Side-chain choices for a minibinder against a Paraburkholderia phosphatase

A surface that mixes oily side chains, charged groups and exposed backbone poses a chemical problem: a binder has to cover the nonpolar parts while compensating any polar group it takes away from water. This site on the low molecular weight protein-tyrosine-phosphatase from Paraburkholderia was such a surface, and its partner was a helical minibinder of 65 residues.

Target sequence: MSTSVLVLCDGNLCRSPMAAGILAHRLPELSVASAGIGAVVGHRADPLARELLIERGIDIDGHIARQVTLSMVTDATVIFVMTDVQKRFFESRYPFSTGRVFRLGHHRGIDVIDPYRKDRSVFEHVLSTIDTALDDWYVALREMNATVM

Starting binder sequence: MEIEEVIKLMRKQIKFIRKNGFSAFADGLQDLLNKVLEDPENYAIQQFNIDFLDKLYEHLKKRLQ

All structures and outcomes below were computed, so each difference in binding is a prediction rather than a measurement. Every change was made to the binder, and each design was built on and compared with the working design, the best one up to that point.

1. The first design changed leucine 32 to valine and asparagine 49 to threonine, and the predicted effect was strongly positive. In helix 2, Val32 rested against the target's Thr98, which leucine had only grazed. In helix 3, Thr49 kept a hydrogen bond to the target's Thr98 backbone and settled against Gly99, giving up asparagine's bonds to the Phe96 backbone and Arg100. Compact, branched side chains may have suited this target loop, though neither change could be credited alone. Both entered the working design.

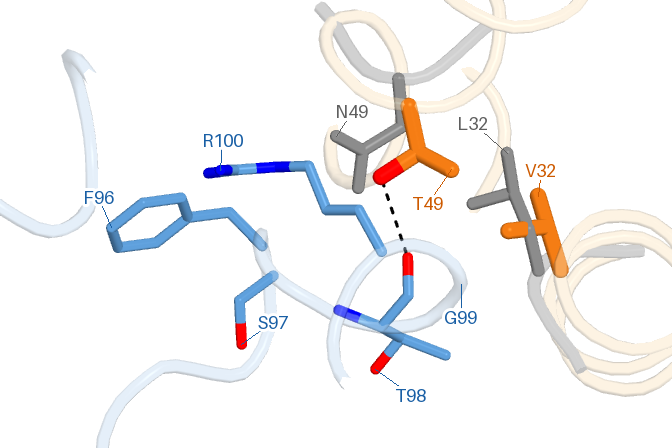
Leucine 32 to valine and asparagine 49 to threonine beside target residues Phe96 to Arg100, with old side chains gray, new ones orange and the target's blue. Only one of the repeated predictions is pictured each time, with dashes for its possible hydrogen bonds; a bond that most other predictions lack is treated as absent in the text.

2. Changing phenylalanine 25 to tyrosine was computed to be highly unfavorable. From helix 2, phenylalanine had reached into a nonpolar pocket formed by the target's Val78, Phe102, Trp137, Ala140 and Met144. The variant could not be placed reliably, so the cost of burying a hydroxyl there was only a plausible explanation. Phe25 stayed.

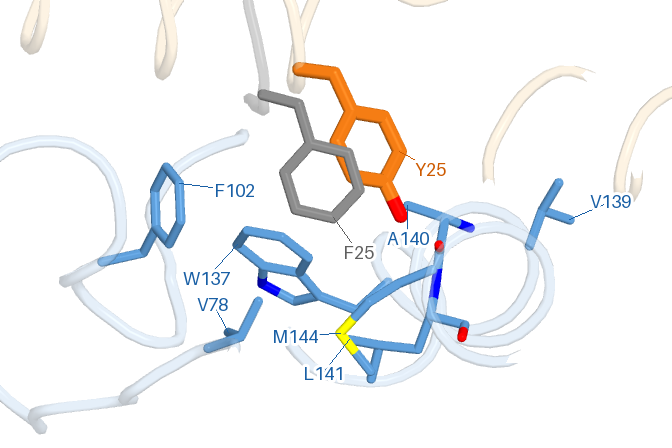
Phenylalanine 25 to tyrosine, with the variant laid onto the earlier design's pose, among target residues including Val78, Phe102, Trp137 and Met144.

3. A design changing glycine 28 to alanine was far inferior by the score. The added methyl group on helix 2 pressed against the target's Gly99 and Phe102, which glycine had scarcely reached. Although the binder's Phe52 picked up the target's Val148, Phe25 lost touch with Val78 and Trp137 in the pocket. Even a methyl may have been enough to unseat that ring, and glycine was retained.

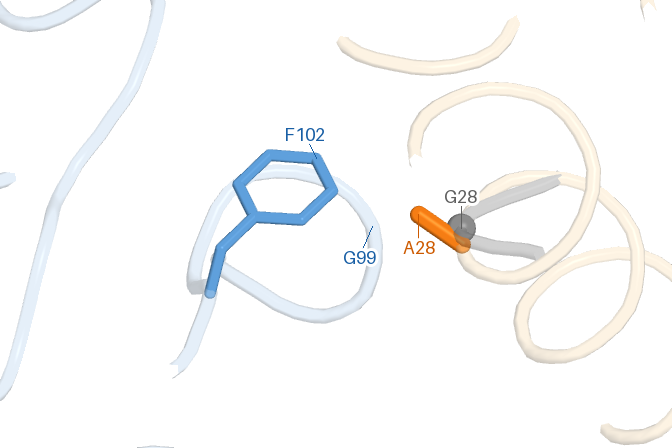
Glycine 28 to alanine beside the target's Gly99 and Phe102.

4. Histidine 59 to tyrosine came together with arginine 63 to lysine, and the predicted effect was negative. Both helix 3 positions kept their links to the target's Glu143, a hydrogen bond from 59 and a salt bridge from 63, and tyrosine added contact with the target's Ala146. However, position 63 and the binder's Leu60 no longer packed against Glu143, which perhaps outweighed the gain. Neither change was kept.

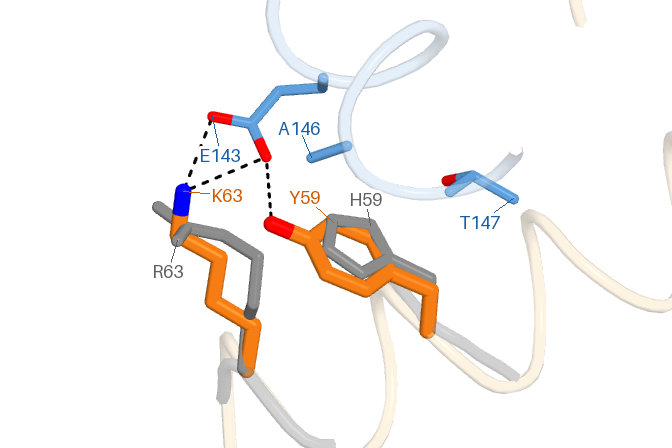
Histidine 59 to tyrosine and arginine 63 to lysine near the target's Glu143, Ala146 and Thr147.

5. Changing alanine 24 to leucine had a strongly negative predicted effect. Alanine's methyl group, on helix 2, had nestled against the target's Phe102, His106 and Trp137. No dependable pose emerged for the variant, but leucine was probably too large to fit among those rings. The working design kept alanine.

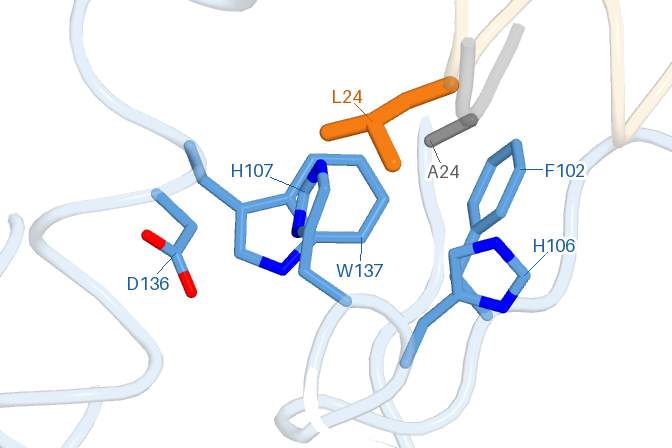
Alanine 24 to leucine among target residues including Phe102, His106 and Trp137.

6. The pairing of glycine 28 to asparagine with valine 32 to serine was computed to be very unfavorable. Asn28 formed hydrogen bonds to the target backbone at Gly99 and Val101, while Ser32 only brushed the Thr98 that valine had leaned on. Elsewhere, contacts shifted, with the binder's Phe22, Phe25 and Leu56 losing the target's Val139, Ala140 and Thr147, respectively. The new bonds apparently did not repay the disturbed packing, and the pair was dropped.

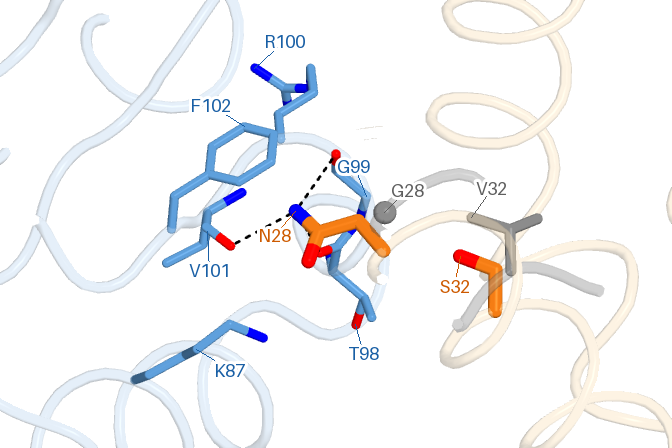
Glycine 28 to asparagine and valine 32 to serine beside the target's Lys87 and Thr98 to Phe102.

7. Changing phenylalanine 52 to leucine gave a design that was superior by the score. Leucine preserved this helix 3 position's contacts with the target's Thr77 and Met144 and added Arg100. The binder's Thr49 also gained packing and a hydrogen bond with that arginine, suggesting that a smaller nonpolar side chain let the helix fit the loop more closely. Leu52 joined the working design.

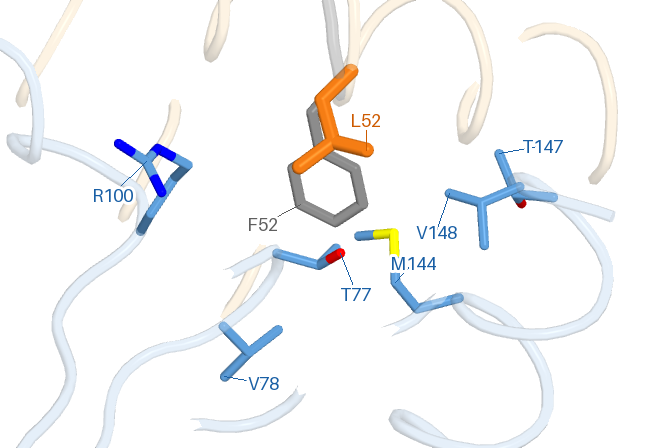
Phenylalanine 52 to leucine among target residues including Thr77, Arg100 and Met144.

8. For phenylalanine 22 to asparagine, the predicted effect was large and negative. From a binder loop, the ring had lain across Val139, Ala140 and Glu143 on a target helix. Asparagine touched only Ala140, and the binder shifted, breaking the hydrogen bond from its Gln46 to the target's Pro95 backbone. The broad nonpolar ring seemed to help hold the whole pose, and it remained.

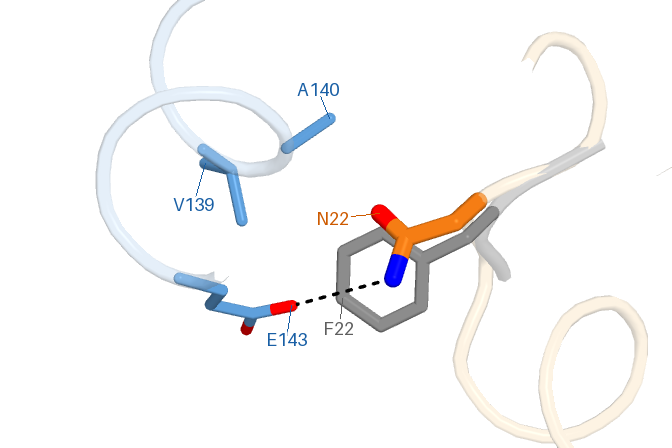
Phenylalanine 22 to asparagine beside the target's Val139, Ala140 and Glu143.

9. Changing aspartate 27 to threonine was computed to be roughly neutral. This helix 2 residue still lay against the target's His106 but no longer hydrogen-bonded to it. The binder's Thr49 also lost its bond to the target's Thr98 backbone, while Leu56 gained contact with the target's Glu143. Those bonds were either of modest value or offset by the new packing. Asp27 was left in place.

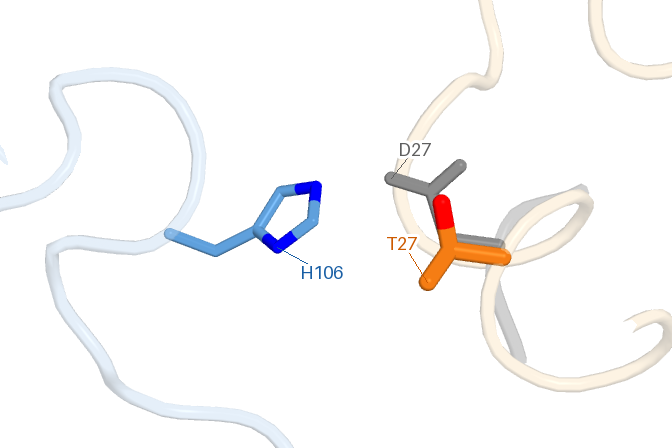
Aspartate 27 to threonine next to the target's His106.

10. The design changing threonine 49 to glutamine was much inferior by the score. Threonine had hydrogen-bonded to the target's Thr98 backbone and Arg100 while fitting against Gly99. Glutamine traded all of that for packing and a backbone hydrogen bond at the target's Phe96, and the binder's Gln46 lost its bond to Pro95. The longer side chain probably could not sit as snugly on the target loop, so Thr49 carried on.

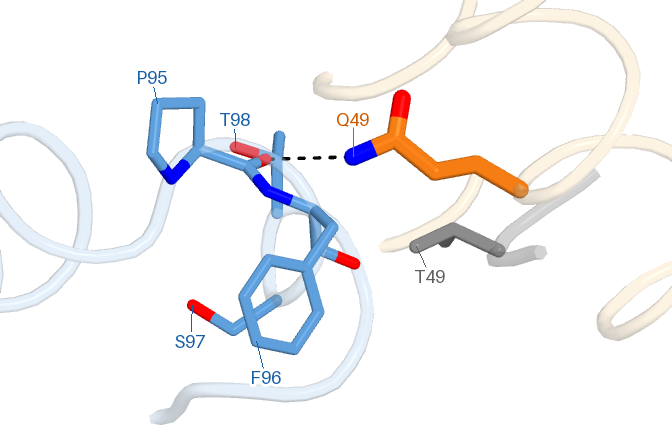
Threonine 49 to glutamine, with the old binder laid onto the new pose, beside target residues Pro95 to Thr98.

11. Changing alanine 24 to phenylalanine was computed to be strongly unfavorable. Aromatic rings often pack well together, and alanine had faced the target's Phe102, His106 and Trp137, yet this variant yielded no trustworthy arrangement. As with leucine, the likeliest cause was lack of room. Ala24 stayed.

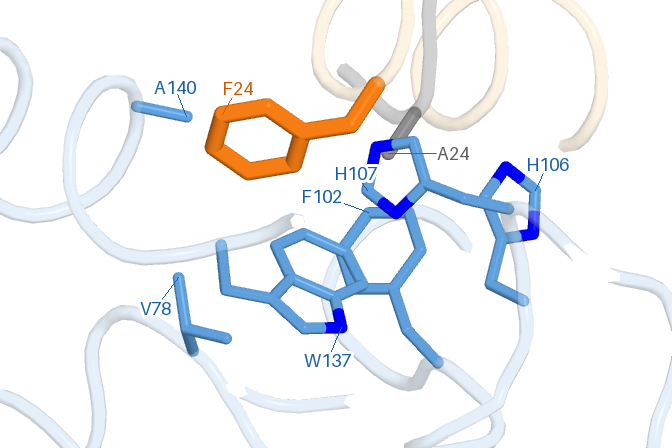
Alanine 24 to phenylalanine near target residues including Phe102, His106, His107 and Trp137.

12. Phenylalanine 48 to arginine left the design about level by the score. The helix 3 ring had rested on the target's Arg100. Arginine instead hydrogen-bonded to the target backbone at Asp75 and Ala76, but put a positive charge near Arg100, which lost its bond to the binder's Thr49. Gains and costs may have cancelled, and the change was not adopted.

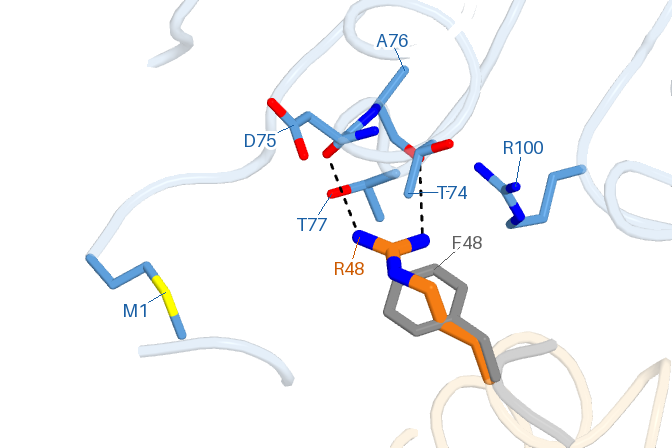
Phenylalanine 48 to arginine near target residues including Asp75, Ala76 and Arg100.

13. Combining threonine 49 to phenylalanine with leucine 52 to phenylalanine had a sharply negative predicted effect. Phe49 touched the target's Arg100 but had no hydroxyl to make threonine's hydrogen bonds, and Phe52 exchanged Arg100 for the target's Val148. Phenylalanine at 52 had already ranked below leucine, so the loss could not be assigned to position 49 alone. Both changes were set aside.

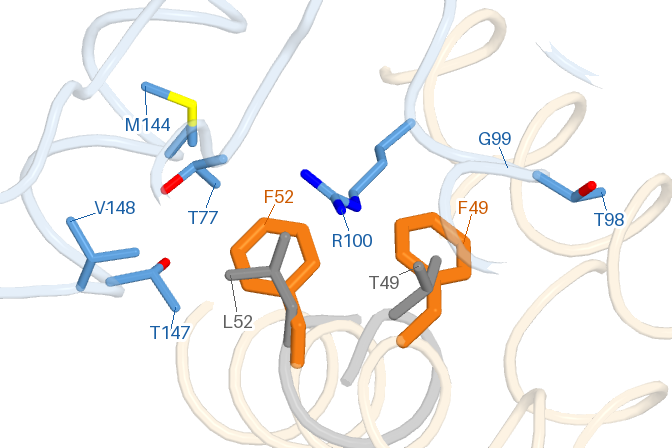
Threonine 49 to phenylalanine and leucine 52 to phenylalanine among target residues including Thr98, Arg100, Met144 and Val148.

14. Changing phenylalanine 25 to valine produced a design far inferior by the score. Of the target pocket's lining, valine reached only Met144, losing Val78, Phe102, Trp137 and Ala140. Alongside the tyrosine result, this suggested that the pocket needed a side chain both large and wholly nonpolar. The working design retained Phe25.

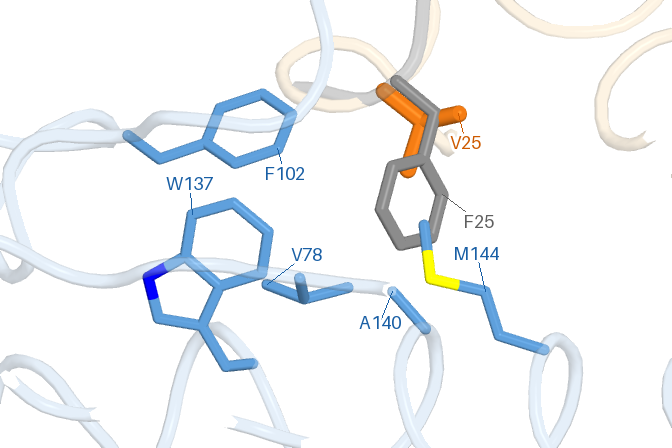
Phenylalanine 25 to valine with the target's Val78, Phe102, Trp137, Ala140 and Met144.

15. Leucine 53 to tyrosine was computed to be favorable. From helix 3, leucine had only skimmed the target's Gly99 and Met144, whereas tyrosine hydrogen-bonded to the Gly99 backbone. The binder gave up Val32's packing and Thr49's bond at the target's Thr98, along with His59's contact with the target's Thr147. A hydroxyl with enough reach to meet the backbone appeared to be worth those losses, and Tyr53 was carried forward.

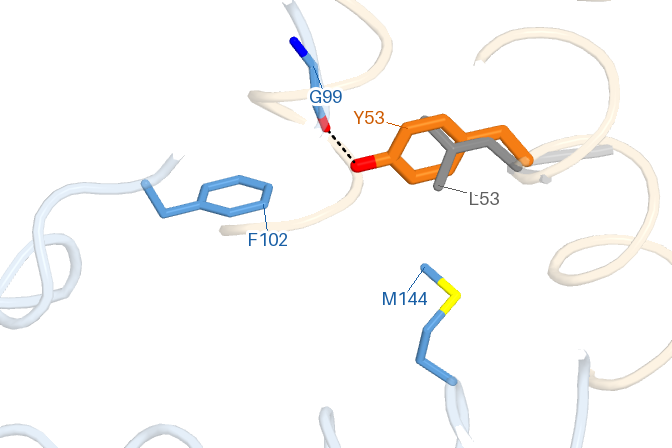
Leucine 53 to tyrosine near the target's Gly99, Phe102 and Met144.

16. Together, glutamate 38 to lysine and arginine 63 to lysine had essentially no predicted effect. Position 38, in helix 2, made no lasting target contact with either charge, and Lys63 matched arginine's packing and salt bridge with the target's Glu143. This hinted that Tyr59 had been the liability in design 4, although no design tested it alone. The working design was unchanged.

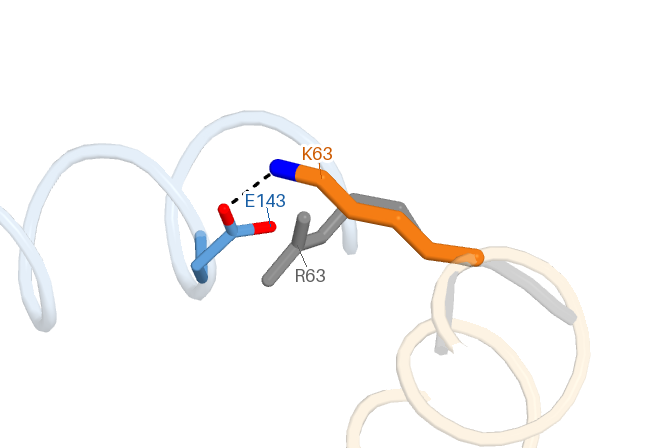
Arginine 63 to lysine beside the target's Glu143.

The best overall was design 15, which carried leucine 32 to valine, asparagine 49 to threonine, phenylalanine 52 to leucine and leucine 53 to tyrosine. It was far superior to the start by the score, and its interface was predicted with confidence.

Final binder sequence: MEIEEVIKLMRKQIKFIRKNGFSAFADGLQDVLNKVLEDPENYAIQQFTIDLYDKLYEHLKKRLQ

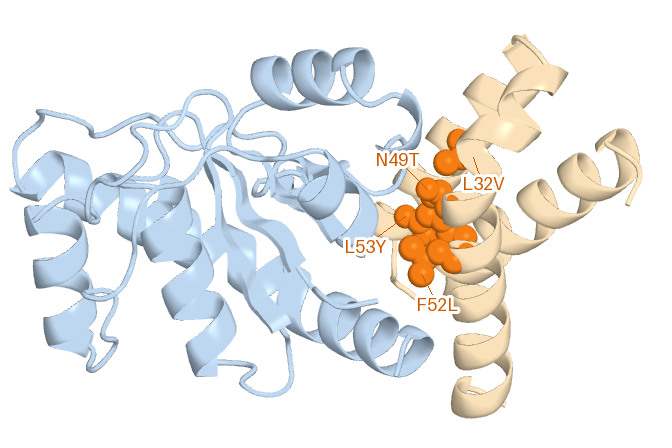
The whole final complex, with the target pale blue, the binder pale orange and the side chains that differ from the start as orange spheres.

For this target, the predictions favored two nonpolar anchors on the binder: Phe25 in the pocket around the target's Phe102 and Trp137, and Phe22 on the adjoining target helix. Beside them, they favored the very small Ala24 and Gly28. Along the target loop from Thr98 to Arg100, the preferred binder residues were a compact hydrogen-bonding Thr49, introduced together with Val32, a medium-sized nonpolar Leu52, and a Tyr53 able to reach the backbone. The binder's His59 and a positive charge at 63 complemented the target's Glu143, while binder positions 27, 38 and 48 tolerated the alternatives tried. The predictions argued against added bulk at 24 or 28, a smaller or hydroxyl-bearing side chain at 25, a small polar one at 22, and a long or bulky one at 49.